The target was the core-binding (CB) domain-containing protein from Xenorhabdus cabanillasii.

Target sequence: MRAAELERNGVSTQNDTEDLTVGDLLHKYLNDPDLGGKAGKTKKYVLNMLLDSDLSKLTLSELSVSHIIEYCKQRRSTGITPSTINHDVSYLTSVLKSAKPIYNIDYVSNPAYEARPLLIQMG

Starting nanobody, numbered sequentially along the chain: QVQLQESGGGLVQAGGSLRLSCAASERTSSIVSMGWFRQAPGREREFLAQIFWRTGDTYYAESVKDRTTISRDNAKNTVYLEMNNLNADDTGIYFCAAADRYRRLDGGNADYWGQGTQVTVSS

This is the structural model for those sequences.
């Protein structure tokens, strides 16, 4: 069971000191037949857009509320509505929530969740 | 700038195995996955396998997955392709490829390519 779980999650036992990136987690989620594989069209689109963004290159430990807000400001500058951006951030919130209980990654922070009140206040 | 160097090509006997290596000049933040392609005489370049560097997740072309393994060695900044039970149709130039974004390579696009190494299968 543990070997199969490690293979399914893609976590290598050879280099336990390397920190996974936001992109690593997004990749695991999107290719999970029970989670990202069942996601609706809009959610898959948003998560793939995040994979192509600079956010995906940050490690989970580096990811901060300020990174989320800056990403959202950049999105807003292209004409995307605040309502749409808030929904997109909620998709990232659900992915970050899956890290520990689903993939056994030692990560419990959720900067996307923490950013939401600030994003609402900003409009 | 990422540079990819393949090794391990040459002449092999039908029914035998090949083991190719590809060393990347950088393994850090710019490379998220590596993979292998091949090009047989008179045919288009074909995807064989991909491995995501940090997660170890692997993907294979359906036509070769039963006899092909991609693996990585983080300490050597190197990925390997092993293919068993070779036949004449496996003759071609084998290319190492890398992506600096989270994408599947089976669509044919990579960000970096090696020069290729010739593999010739004799009967």
């Amino acid at each position: 069971m543990r070997a199969a779980e490690l293979e399914r999650n893609g976590v290598s036992t050879q280099n336990d000191t390397e920190d996974l990136t936001v992109g690593d987690l997004l990749h695991k989620y999107l290719n999970d037949p029970d989670l990202g594989g069942k996601a609706g069209k809009t959610k898959k689109y948003v998560l793939n857009m995040l994979l192509d963004s600079d956010l995906s290159k940050l490690t989970l430990s580096e990811l901060s509320v300020s990174h989320i807000i800056e990403y959202c400001k950049q999105r807003r500058s292209t004409g995307i509505t605040p309502s749409t951006i808030n929904h997109d951030v909620s998709y990232l919130t659900s992915v970050l929530k899956s890290a520990k209980p689903i993939y056994n990654i030692d990560y419990v922070s959720n900067p996307a969740y923490e950013a939401r009140p600030l994003l609402i206040q900003m409009g | 700038q990422v540079q990819l160097q393949e090794s391990g090509g040459g002449l092999v006997q039908a029914g035998g195995s090949l083991r190719l290596s590809c060393a990347a000049s950088e393994r850090t933040s710019s490379i998220v996955s590596m993979g292998w392609f091949r090009q047989a005489p008179g045919r288009e370049r074909e995807f064989l396998a991909q491995i995501f560097w940090r997660t170890g997740d692997t993907y294979y072309a359906e036509s070769v997955k039963d006899r092909t393994t991609i693996s990585r060695d983080n300490a050597k900044n190197t990925v390997y392709l092993e293919m068993n039970n070779l036949n004449a149709d496996d003759t071609g130039i084998y290319f190492c490829a890398a992506a600096d974004r989270y994408r599947r390579l089976d669509g044919g696009n990579a960000d970096y390519w090696g020069q290729g190494t010739q593999v010739t299968v004799s009967s």

Nothing here was measured: every structure and every effect on binding came from a prediction model.

The first design combined F52→T in the nanobody's CDR2 with Y102→H in CDR3. The starting sequence, which served as the template, could not be placed reliably on the target, so neither aromatic residue had known partners. Predicted affinity decreased. The variant was equally hard to place, leaving no contacts to explain the loss.

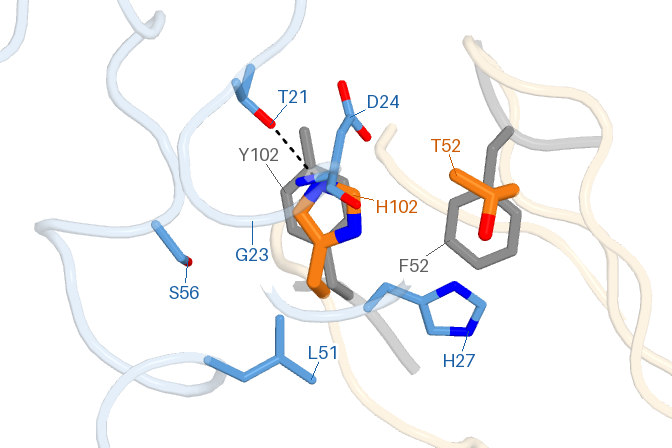
F52→T and Y102→H near target T21, G23, D24, H27, L51 and S56, with old side chains gray, new ones orange and target residues blue. Throughout, dashed lines are the polar contacts of just the one model drawn; some don't hold up in repeat predictions, and the text doesn't count them.

Next came Y102→F alone, which removed the hydroxyl from that still unplaced tyrosine. Predicted affinity was essentially unchanged, and the template stayed. The phenylalanine ring did settle against target G23, D24, H27 and L51, suggesting a helical surface that could accommodate a flat side chain.

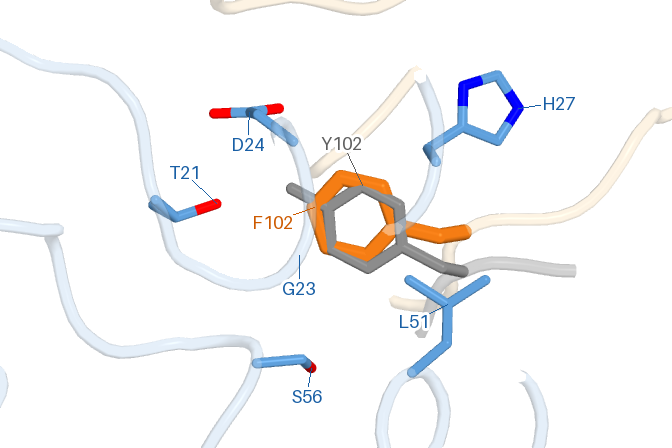
Y102→F with target T21, G23, D24, H27, L51 and S56.

R54→H replaced a long, positively charged CDR2 residue, also without defined contacts, with a shorter and mostly neutral ring. The result was a predicted loss. No reliable binding mode emerged, so the structure offered no explanation.

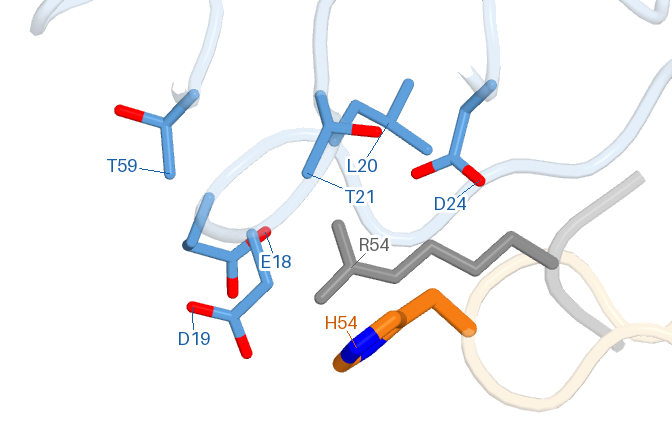
R54→H with target E18, D19, L20, T21, D24 and T59.

One position along, T55→A trimmed a threonine whose partners were likewise unknown. Predicted affinity increased greatly, and this design became the template. The nanobody now had a defined position, with A55 resting against target D24. Nearby, binder R54 and D57 engaged the target, as did Y102 from CDR3. Threonine's branched side chain may have been too bulky to let CDR2 sit close to the helix.

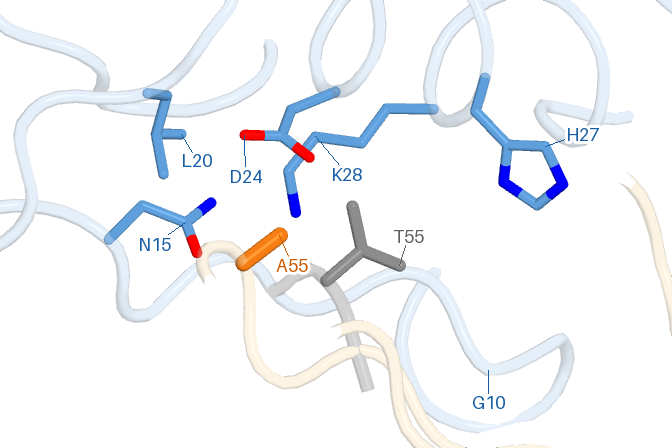
T55→A with target G10, N15, L20, D24, H27 and K28.

The following design carried S30→G in CDR1, R54→Y in CDR2 and R101→S in CDR3. S30 had only grazed target K57, and R101 had no steady partner, whereas R54 hydrogen-bonded to the backbone of target D19 and lay against T21 and D24. There was a large predicted loss, and the binding mode became uncertain. Removing the arginine from this acidic patch was the likeliest cause, although the other substitutions could have contributed.

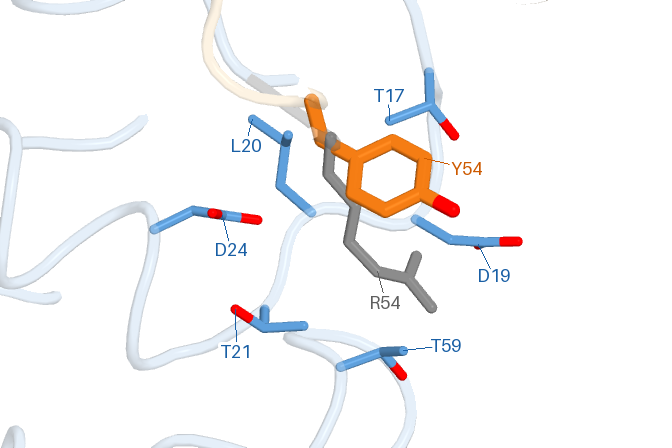
R54→Y with target T17, D19, L20, T21, D24 and T59.

Y102→H was then paired with R104→D in CDR3. In the template, Y102 hydrogen-bonded to target T21 and D24 and lay across G23, D24, H27 and L51, while R104 hydrogen-bonded to target N31. Predicted affinity held about level, so the template was retained. Histidine covered the same surface and bonded to the backbone of target G23 and D24 and to the D24 side chain, but D104 found no steady partner. The nanobody also shifted, losing the contact of A55 with target D24 and a bond from D57 to the target S12 backbone. These changes may have offset each other.

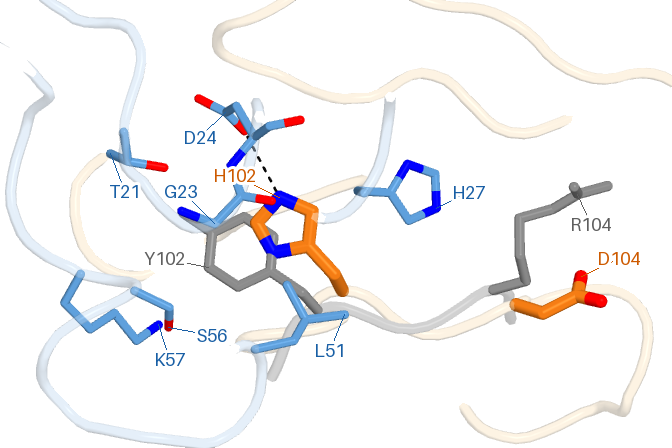
Y102→H and R104→D with target T21, G23, D24, H27, L51, S56 and K57.

In CDR2, R54→Y was tried with A55→P, altering both the arginine bonded to the target D19 backbone and the alanine against target D24. Predicted affinity decreased sharply, and the model no longer settled on a complex. Tyrosine lacks arginine's charge and flexible reach, while proline restricts the backbone, so either could have disturbed the loop.

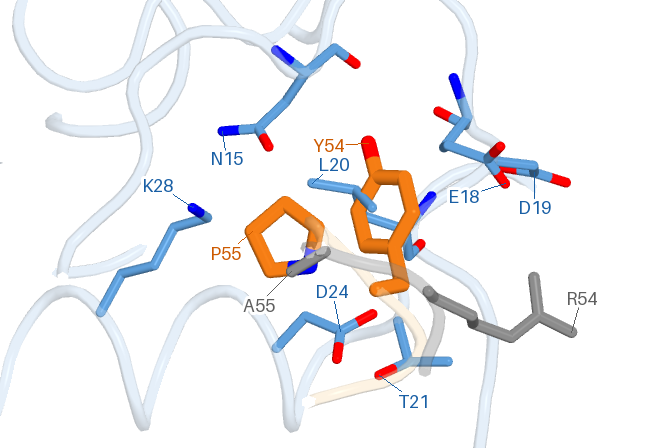
R54→Y and A55→P, laid onto the template's pose, with target N15, E18, D19, L20, T21, D24 and K28.

F52→Y and D57→S were also made together in CDR2. F52 leaned on target H27. D57 formed a salt bridge with target K28, lay against it and V11, and hydrogen-bonded to the S12 backbone. The pair produced a large predicted loss, with no dependable placement. Serine cannot form that salt bridge, which made it a plausible culprit, but the added hydroxyl at position 52 might also have fitted poorly.

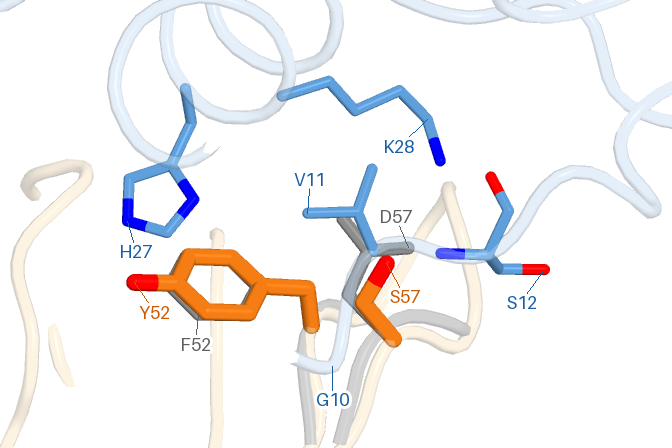
F52→Y and D57→S, laid onto the template's pose, with target G10, V11, S12, H27 and K28.

Another design joined S30→D, at the light contact with target K57, to R54→N, at the arginine reaching target D19, T21 and D24. Predicted affinity decreased. D30 still only brushed K57, and N54 skimmed target T17, D19, L20, T21 and D24 without the backbone hydrogen bond. A new salt bridge between binder R72 and target D16 did not make up the difference. Asparagine was probably too short, and lacked the charge, to stand in for arginine.

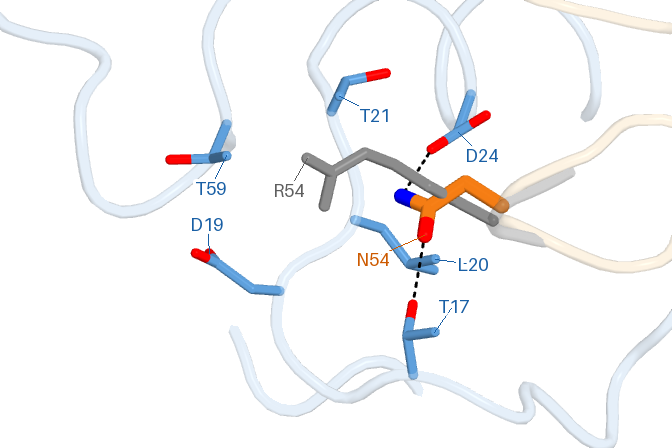
R54→N with target T17, D19, L20, T21, D24 and T59.

F52→M was next combined with Y102→H, changing the phenylalanine against target H27 and the tyrosine bonded to target T21 and D24. This gave a predicted gain and a new template. M52 kept the H27 contact. H102 lay over target G23, D24, H27 and L51 and bonded to both the backbone and side chain of D24, although the T21 bond disappeared, as did one from the binder's D100 backbone to target K57. Flexible methionine and the smaller ring may have fitted the helix more closely, but neither was tested alone.

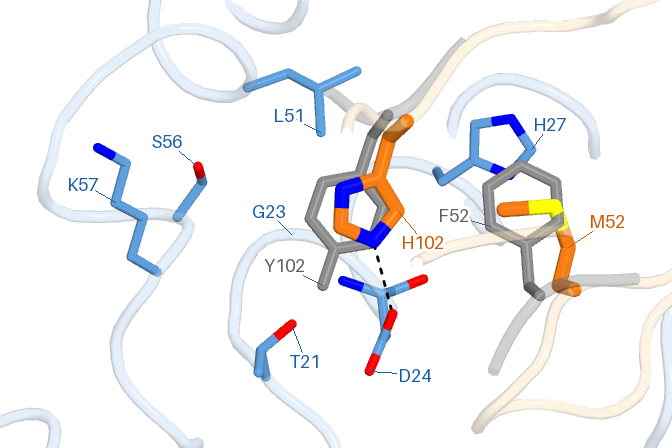
F52→M and Y102→H with target T21, G23, D24, H27, L51, S56 and K57.

D111→N neutralized a CDR3 aspartate that had no steady contact with the target. Predicted affinity hardly moved, and the substitution was not kept. The asparagine found no partner either, consistent with a position outside the interface.

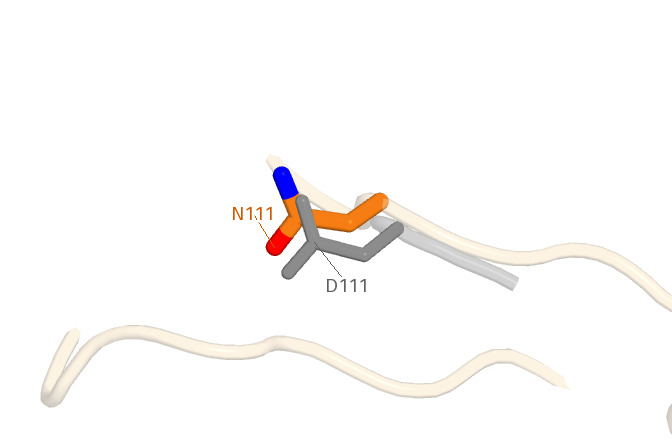
D111→N, with no target residue close enough to be drawn.

A55→R and G56→V in CDR2 were then introduced with R101→Q in CDR3. In this template A55 lightly touched target S12, L20 and K28, G56 just reached S12, and R101 sat near the like charge of target K57. A large predicted loss followed, and the nanobody could no longer be positioned with confidence. Glutamine should have eased the repulsion, so suspicion fell on CDR2, where larger side chains may have crowded the interface and put a positive charge near target K28.

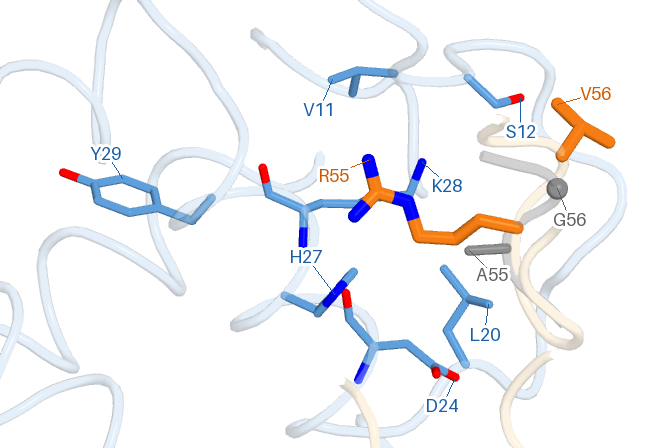
A55→R and G56→V, laid onto the template's pose, with target V11, S12, L20, D24, H27, K28 and Y29.

Y59→F removed the hydroxyl from a CDR2 tyrosine lying against target H27 and N31. There was no appreciable change in predicted affinity, and the template stood. Phenylalanine made the same contacts, so the hydroxyl appeared to contribute little.

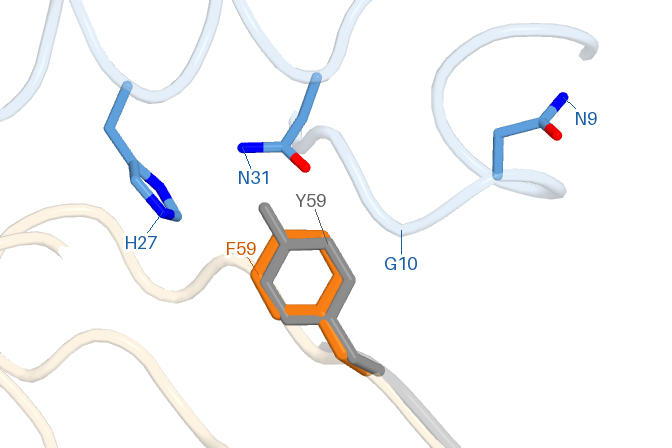
Y59→F with target N9, G10, H27 and N31.

Y59→S put a small polar side chain in place of the same tyrosine beside target H27 and N31. Predicted affinity decreased steeply, and no clear binding mode remained. Read alongside the phenylalanine result, this pointed to the ring as the useful part, since serine offers a hydroxyl but cannot cover that stretch of helix.

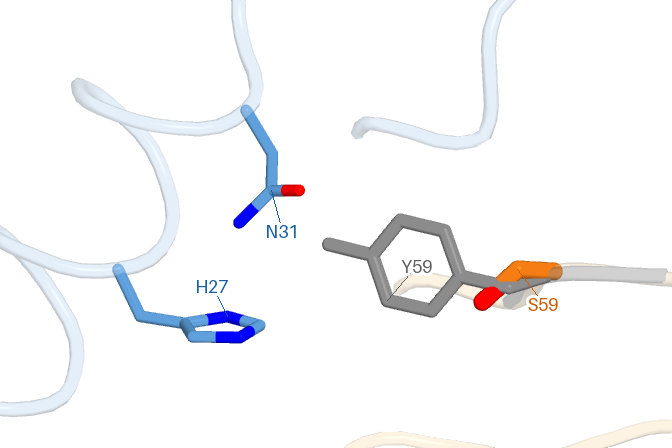
Y59→S, laid onto the template's pose, with target H27 and N31.

Within CDR3, R101→G, R104→D and D111→N were made together. R101 was close to the positive target K57, R104 lay on target H27 and hydrogen-bonded to N31, and D111 had no partner. Predicted affinity increased, and all three substitutions entered the template. The nanobody shifted, and D104 hydrogen-bonded to target H27, while G101 and N111 made no steady contacts. H102 left H27 but gained a bond to target T21, and R103 now lay against target N48 and formed a salt bridge with D52. Less repulsion from K57 and a more flexible loop may have allowed this rearrangement. D111→N had been neutral alone, which made the other two the likelier contributors, though their effects could not be separated.

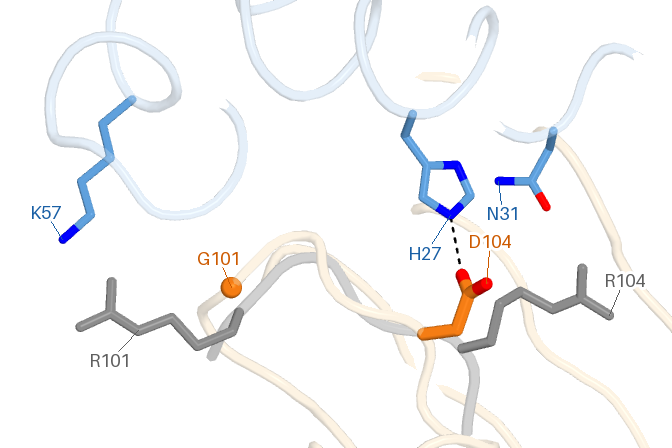
R101→G and R104→D with target H27, N31 and K57.

S33→A in CDR1 and D100→E in CDR3 were conservative substitutions at residues with no steady target contact. The outcome was a large predicted loss, with the complex no longer well defined. Direct contacts did not explain it, although either residue might have helped hold the loops in shape.

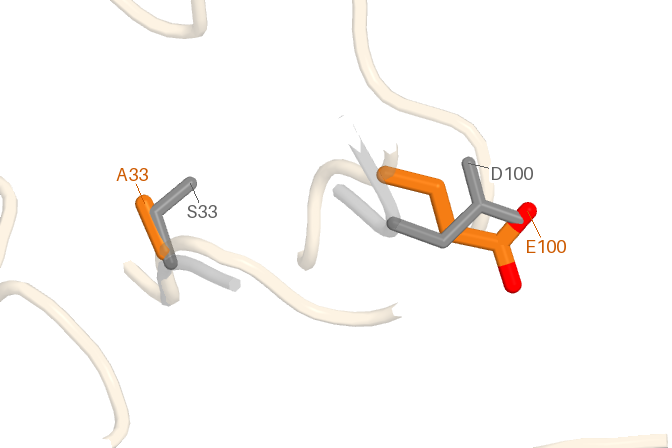
S33→A and D100→E, laid onto the template's pose, with no target residue close enough to be drawn.

The best design overall therefore carried F52→M, T55→A, R101→G, Y102→H, R104→D and D111→N. Its predicted affinity was far above that of the starting nanobody, and its interface was modelled with moderate confidence.

Final sequence: QVQLQESGGGLVQAGGSLRLSCAASERTSSIVSMGWFRQAPGREREFLAQIMWRAGDTYYAESVKDRTTISRDNAKNTVYLEMNNLNADDTGIYFCAAADGHRDLDGGNANYWGQGTQVTVSS

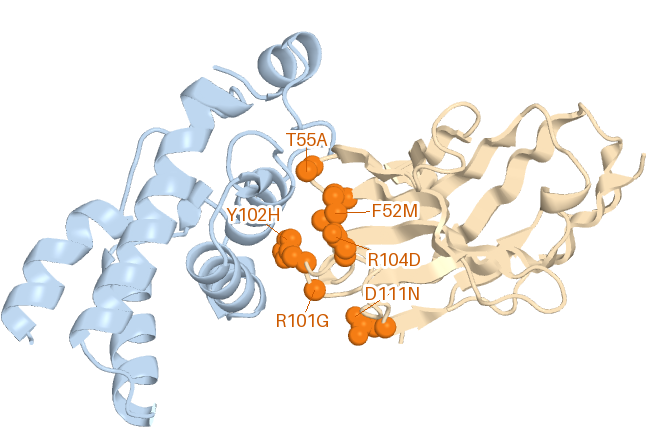
The whole final complex, with the target pale blue, the nanobody pale orange and the side chains that differ from the start as orange spheres.

For this target, the predictions favored a binder that covered the helix running from G23 to N31 and paired with the charges around it. In CDR2, that meant arginine at 54 to reach the target D19 backbone, alanine at 55, aspartate at 57 opposite target K28, and an aromatic ring at 59 over target H27 and N31. Methionine at 52, against target H27, worked in combination with histidine at 102. In CDR3, the preferred arrangement had that histidine bonding to target T21 and D24, arginine at 103 paired with target D52, and aspartate at 104 bonding to target H27, with an uncharged glycine at 101.

The clearest predicted penalties came from replacing the binder's R54, keeping threonine at 55 or removing the ring at 59. Combined substitutions also argued, less directly, against bulk at 55 and 56, proline at 55, loss of the charge at 57 and a positive side chain near target K57. Even the binder's S33 and D100, which made no steady contact, appeared best left as they were.